# Editing a nanobody against a Lachnospiraceae DRBM domain-containing protein

The target is a DRBM domain-containing protein from Lachnospiraceae, or possibly one domain of it.

Target sequence: MELNEYWSAQAVEEYKSMLYEQKMQNYSLACELQAPHVIHKAEVKQDGDMWCCILGDLPTGVVGFGKTPKEACDEFDAVWVNGYKTNS

Starting nanobody, numbered sequentially along the chain: EVQLVESGGGLVQTGGSLRLSCTASGSDSNLHQMGWYRQVPGTQYELVAGILRGSLTEYEDSVKGRFTISRDNAKNTLYLQMNSLKPEDTGMYYCAGRRRRGLVLSWGQGTQVTVSS

Computed backbone of the complex, before any changes:
């Protein structure tokens, strides 16, 4: 959008704020899509009363556990990163 | 350190059954992932079955329907019920386990299973 004297200063600032919010939302989504469990397509399953996020065969696979799917995926990502650093 | 001790192996005829046990002991013996491997000497280890603490299981295709993996978390004990045994099931069976968030597998010393024709 081209800014000119026809637009009020308030309207210009509201428009800029809206664009910034959209950019931050897109950046946040891109960061979530880069998580190891997303990139490697780890499988999310229930294991009793817990959730697990698994890549590979049991018992050698990388597994994260949690009371929710998000917690399981977060633990998977932490285990993955720790394993990558140790084996690098 | 975690110590894994297998038992229950032996000689059995084709079509027979065996039940393997594996007890985990030592400090921090709460293993969230456990499983069984087998090996004929001079060959690679073959995954047989795996199990999570909440009893989610996976099996190698050749043992599905014949073998059942289970665990008793209160006793820190892993089991493998082997039915309809075949000569190709012959090998040294190893218990393996990994701690939650752990990177390193702990292994037992193995128990021999021999299936005669």
């Amino acid at each position: 959008m081209e800014l000119n004297e026809y637009w009020s200063a308030q309207a210009v600032e509201e428009y800029k704020s809206m664009l910034y919010e959209q950019k931050m939302q897109n950046y946040s989504l891109a960061c979530e899509l880069q998580a190891p469990h997303v990139i490697h397509k780890a499988e999310v399953k229930q294991d009793g009363d817990m959730w697990c996020c698994i890549l590979g065969d049991l018992p050698t696979g990388v597994v994260g556990f949690g009371k929710t799917p998000k917690e399981a995926c977060d633990e998977f990502d932490a285990v993955w990163v720790n394993g990558y650093k140790t084996n690098s | 350190e975690v110590q894994l001790v297998e038992s229950g192996g032996g000689l059995v005829q084709t079509g027979g059954s065996l039940r393997l046990s594996c007890t985990a002991s030592g400090s921090d013996s709460n293993l969230h992932q456990m499983g069984w491997y087998r090996q004929v000497p001079g060959t690679q280890y073959e995954l047989v079955a795996g199990i999570l603490r909440g009893s989610l299981t996976e099996y190698e295709d050749s043992v599905k329907g014949r073998f059942t993996i289970s665990r008793d978390n209160a006793k820190n004990t892993l089991y493998l019920q082997m039915n309809s045994l075949k000569p190709e099931d012959t090998g040294m069976y190893y218990c393996a386990g990994r701690r939650r968030r752990g990177l390193v597998l702990s292994w037992g010393q193995g128990t021999q299973v021999t299936v005669s024709s």

All structures and outcomes here are computed predictions, with no affinity measurements behind them.

## Design 1: S55→G and R98→K

Together, S55→G in CDR2 and R98→K in CDR3 are predicted to be beneficial. Binder position 55 hydrogen-bonds to target D47 through its backbone, which glycine does just as serine did. Lysine, like the arginine it replaces, lies against target T60 and hydrogen-bonds to the backbone of T60 and G61. These unchanged contacts do not explain the gain, and neither edit can be credited alone. Both are carried forward in the running best.

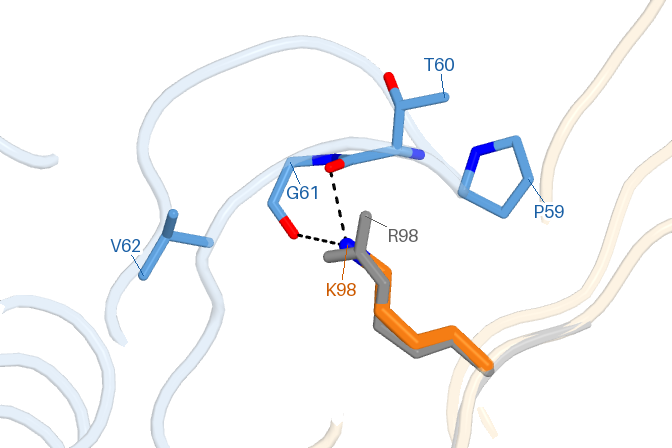
R98→K beside target P59, T60, G61 and V62, with the old side chain in gray, the new one in orange and the target's residues in blue. Here and below, any dashes link polar atoms that lie close in one sampled model; the text follows the consensus of the predictions, so the two can differ.

## Design 2: R53→H

R53→H in CDR2 is predicted to be neutral. Arginine and histidine both only graze target D47, suggesting that the arginine's charge contributes little here. The running best keeps R53.

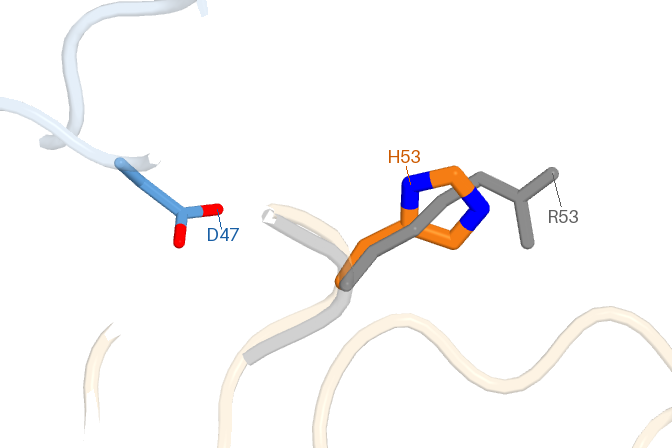
R53→H next to target D47.

## Design 3: H32→Y, R101→K and L105→P

The combination of H32→Y in CDR1 with R101→K and L105→P in CDR3 is predicted to be beneficial. Tyrosine takes over the histidine's contact with target F65, offering a larger aromatic surface. K101 stays against target E75 and V79 but lacks the arginine's salt bridge to E75, so that bridge appears dispensable. Proline shifts the contact at position 105 from target P59 to T60, and the binder's framework Y37 gains a hydrogen bond to T60. The effects cannot be separated, and all three edits enter the running best.

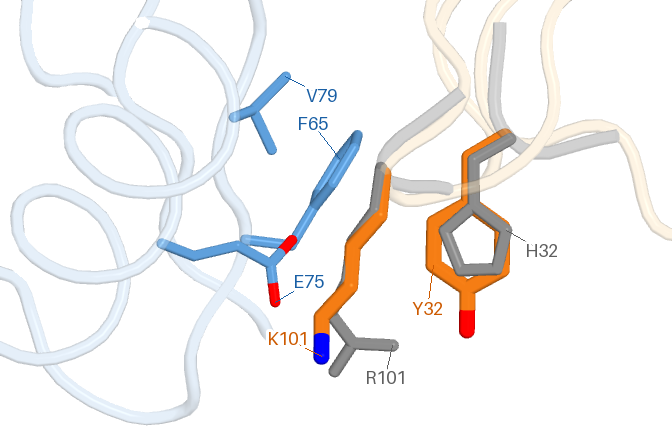
R101→K and H32→Y with target F65, E75 and V79.

## Design 4: Y32→K, L52→E and K101→R

Making Y32→K, L52→E and K101→R together is predicted to be strongly deleterious. The variant cannot be placed reliably on the target, so only the old contacts offer clues. Binder Y32 rests on target F65, while L52 in CDR2 sits among target D47, C52, L58 and F65. Charges suit this largely nonpolar patch poorly, and glutamate might also repel D47. Arginine at 101, present in earlier designs, is a less likely cause. The running best stands.

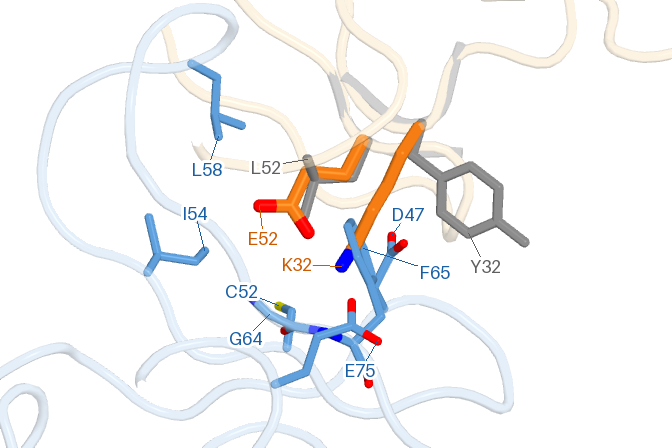
L52→E and Y32→K, laid onto the earlier design's pose, with target D47, C52, L58 and F65.

## Design 5: Q33→F

On its own, Q33→F in CDR1 is predicted to be strongly deleterious, leaving no dependable model of the complex. The glutamine touches target P59 and V63 and hydrogen-bonds to the backbone of G61. A phenyl ring cannot form that bond and may be too bulky for the space. Nonpolar neighbours do not always call for a nonpolar side chain, and Q33 stays.

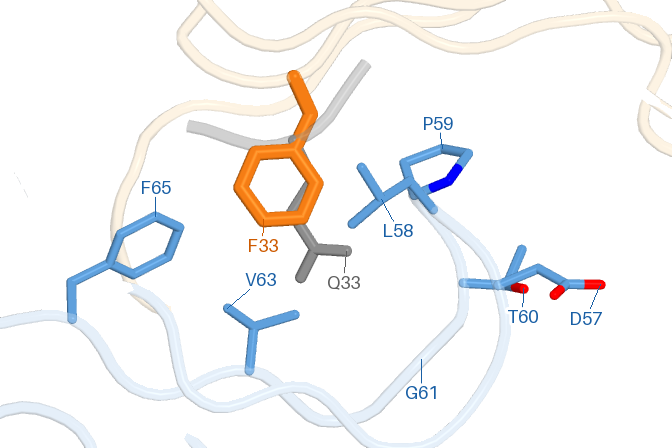
Q33→F among target P59, G61, V63 and nearby residues.

## Design 6: R53→G

R53→G is predicted to be strongly deleterious. Position 53 makes only marginal contact with target D47 before and after, but the interface shifts elsewhere. Binder Q33 and K98 lose their hydrogen bonds to the target backbone at G61 and T60, respectively, and binder R100 loses its packing against target E75. New contacts, including a hydrogen bond from binder Y32 to target D47, evidently do not compensate.

Since histidine is tolerated here, lost charge is an unlikely explanation. Glycine, giving three in a row, may instead make CDR2 too flexible. R53 is retained.

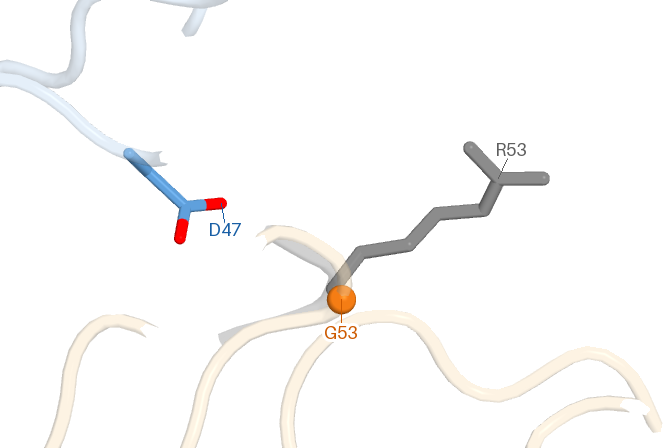
R53→G next to target D47.

## Design 7: Y32→A and G50→L

Pairing Y32→A with G50→L in CDR2 is predicted to be strongly deleterious. Alanine still reaches target F65, though with far less surface than a ring, and leucine presses against target L58 where glycine hardly reached it. Binder Q33 loses its bond to the target's G61 backbone, and binder Y37 leaves target T60 to bond with the L58 backbone. Added bulk at 50 may displace this target loop, but either edit could be responsible. Neither is kept.

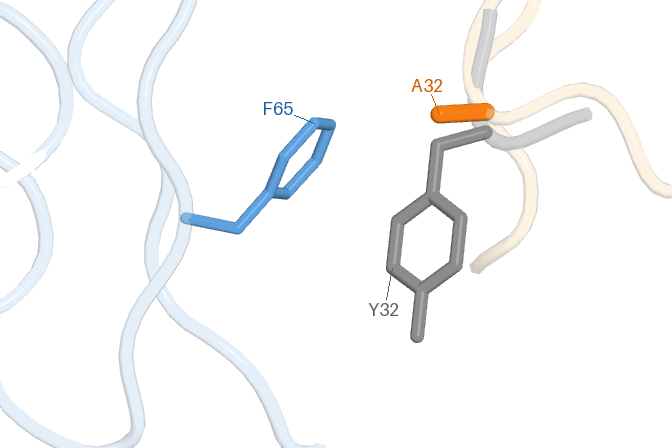
Y32→A beside target F65.

## Design 8: L52→Y

The single edit L52→Y is predicted to be strongly deleterious. Tyrosine retains the leucine's contacts with target C52, L58 and F65 and adds I54 and V63, but gives up D47. Again, binder Q33 loses its bond to target G61, and binder Y37 moves from target T60 to L58. The larger ring seems to fit only by disturbing its surroundings, so touching more of the target need not help. L52 remains.

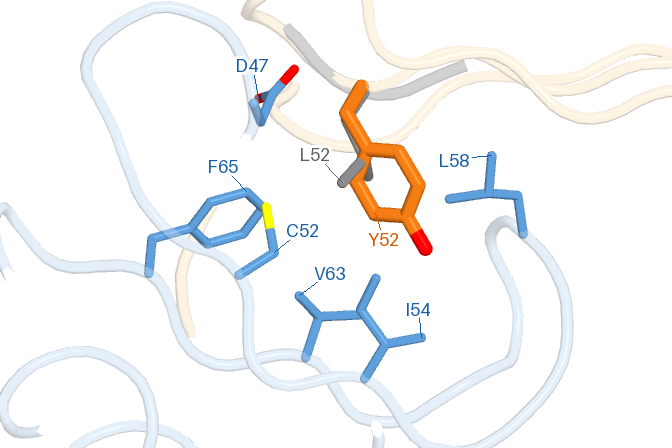
L52→Y among target D47, C52, I54, L58, V63 and F65.

## Design 9: Y32→W

Y32→W is predicted to be neutral. Tryptophan preserves the contact with target F65 and extends to target M50. The site apparently has room for a bigger aromatic ring without rewarding it, and the running best keeps tyrosine.

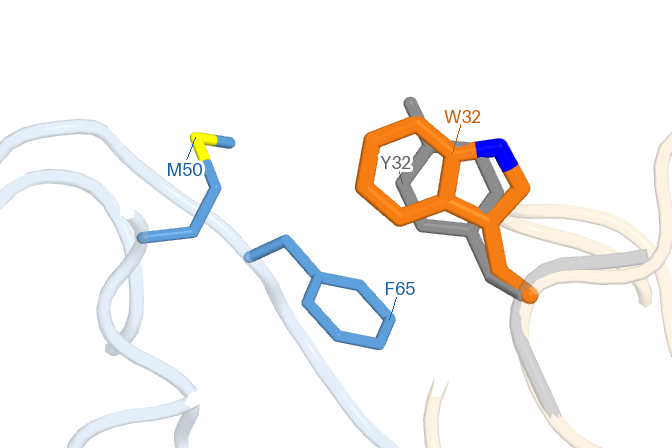
Y32→W with target M50 and F65.

## Design 10: Y32→L, L52→H and L56→R

Combined, Y32→L, L52→H and L56→R are predicted to be strongly deleterious, and no trustworthy binding arrangement emerges. The edits remove the binder's ring from target F65 and put a polar ring in the largely nonpolar site of binder L52. In CDR2, L56 lies along target K45 and D47, with its backbone bonded to D47; arginine there could be repelled by K45. Any of these changes might do the harm, and none is adopted.

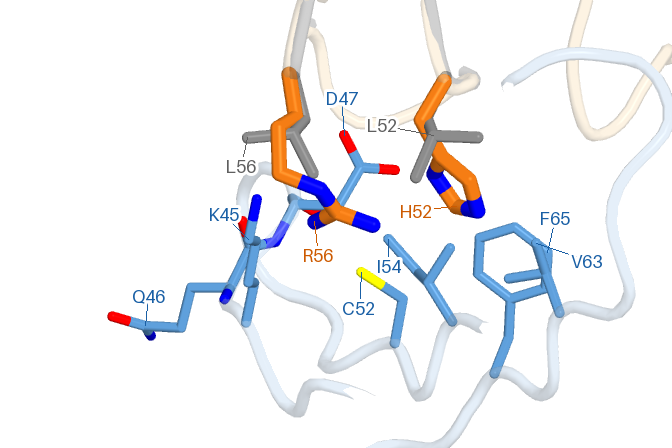
L56→R and L52→H, laid onto the earlier design's pose, with target K45, D47, C52 and F65.

## Design 11: Y32→I and G35→I

Two CDR1 edits, Y32→I and G35→I, are jointly predicted to be strongly deleterious. The variant's position on the target is too uncertain to interpret. Binder G35 just brushes target P59, and a branched side chain may not fit there, although losing the aromatic contact with target F65 could also matter. The running best is unchanged.

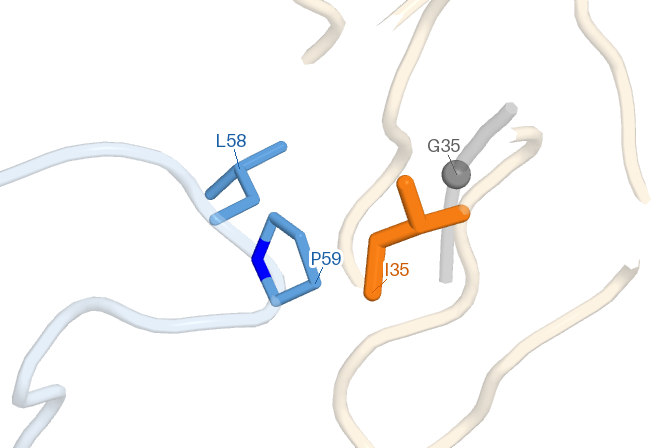
G35→I near target L58 and P59.

## Design 12: G54→T and E58→W

In CDR2, G54→T with E58→W is predicted to be strongly deleterious, with no reliable complex to inspect. Binder G54 bonds to target D47 through its backbone, in a shape that threonine may not readily adopt. Binder E58 sits near the like charge of target D57, but also rests on target L58 and hydrogen-bonds to its backbone. Tryptophan would remove the repulsion while adding bulk and probably sacrificing that bond. Both edits are dropped.

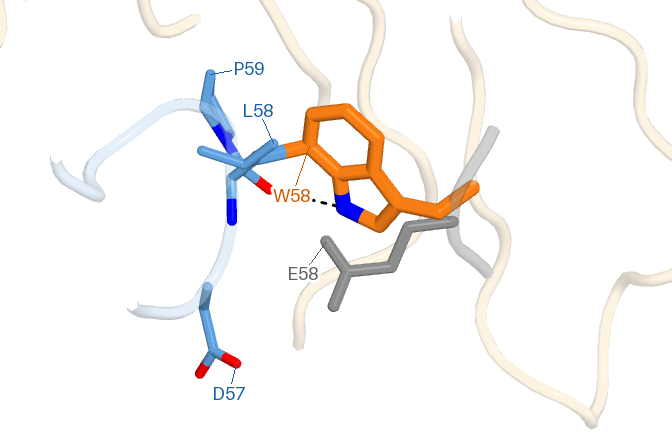
E58→W beside target D57, L58 and P59.

## Design 13: L103→Y

L103→Y in CDR3 is predicted to be beneficial. Leucine touches target N82 and G83, whereas tyrosine keeps G83 and exchanges N82 for V62 and N87. Because target G83 has no side chain, it plausibly leaves a shallow helical surface on which a flat ring can lie. This gain belongs to a single edit, and Y103 joins the running best.

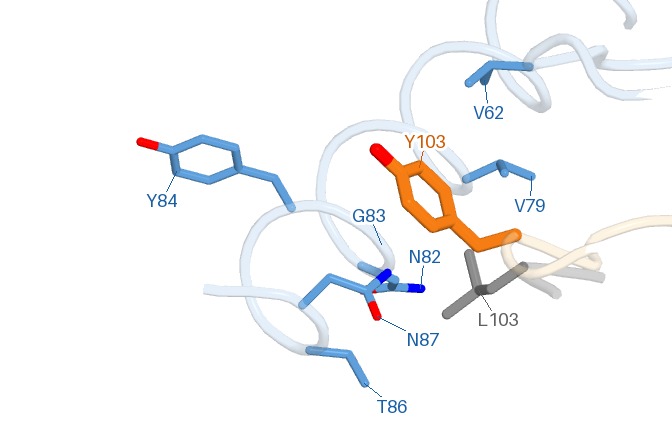
L103→Y with target V62, N82, G83 and N87.

## Design 14: G97→M

G97→M in CDR3 is predicted to be deleterious. Methionine, like glycine, scarcely meets target P59, and binder W107 gains a contact with target T60. The contacts do not account for the loss, which might reflect a change in the shape of CDR3. G97 stays.

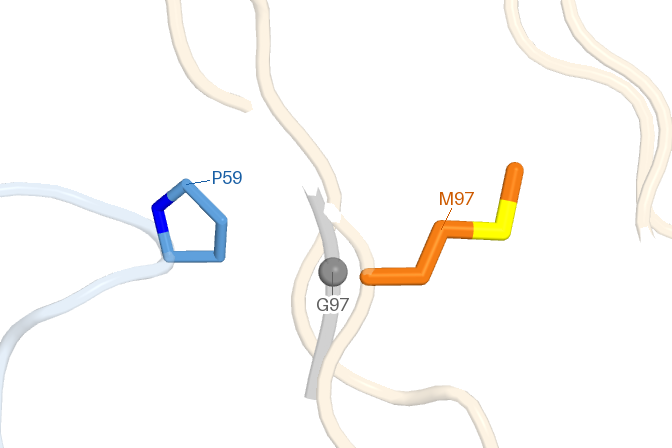
G97→M near target P59.

## Design 15: G50→V

By itself, G50→V is predicted to be strongly deleterious, and the binder no longer has a well-defined placement. Glycine sits at the fringe of target L58 and P59. Together with the leucine in design 7, this suggests that the space at binder position 50 must stay open for the target loop. Glycine is kept.

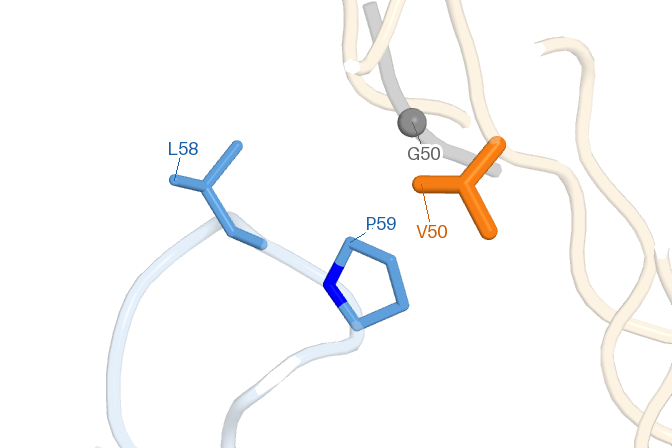
G50→V near target L58 and P59.

## Design 16: L56→I and R100→H

L56→I together with R100→H is predicted to be strongly deleterious and gives no credible docked structure. Binder L56 contacts target K45, D47 and L58, and isoleucine's branching could disturb its backbone bond to D47. In CDR3, R100 lies against target F65, bonds to its backbone and forms a salt bridge with E75. Histidine, shorter and mostly uncharged, is unlikely to do all of this. The edits' shares are unknown, and neither is carried forward.

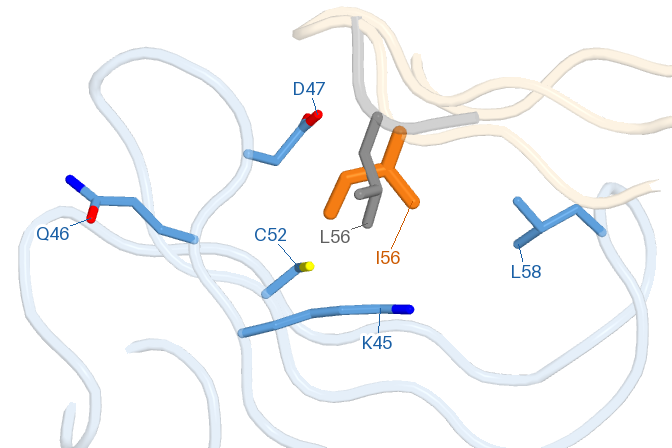
L56→I with target K45, D47 and L58.

## The overall best

Design 13 is the overall best, predicted to be far better than the start. It carries H32→Y, S55→G, R98→K, R101→K, L103→Y and L105→P, and its interface is modelled with confidence.

Final sequence: EVQLVESGGGLVQTGGSLRLSCTASGSDSNLYQMGWYRQVPGTQYELVAGILRGGLTEYEDSVKGRFTISRDNAKNTLYLQMNSLKPEDTGMYYCAGKRRKGYVPSWGQGTQVTVSS

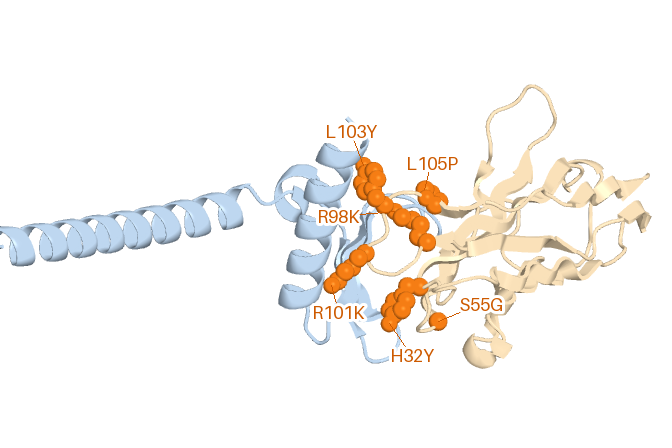
The whole final complex, with the target in pale blue, the binder in pale orange and the side chains that differ from the start as orange spheres.

## What this target wants from a binder

The predictions favor a close fit around the target loop from D57 to G61. Binder Q33, Y37, E58 and K98 supply hydrogen bonds there, while L47 and P105 add nonpolar contact. Glycine is preferred at binder positions 50 and 97, and possibly 35.

Around target F65, they favor an aromatic ring at binder position 32, leucine at 52, and an arginine at 100 that also reaches target E75. The support for R100 comes from its contacts and a paired edit. Target D47 is held by the binder backbone at G54, G55 and L56, and the surface around target G83 prefers tyrosine to leucine at binder position 103.

The predictions argue against phenylalanine at binder position 33, added bulk at 50 or 52, and glycine at 53. Above all, they disfavor trading the hydrogen bonds to target T60 and G61 for extra contact elsewhere.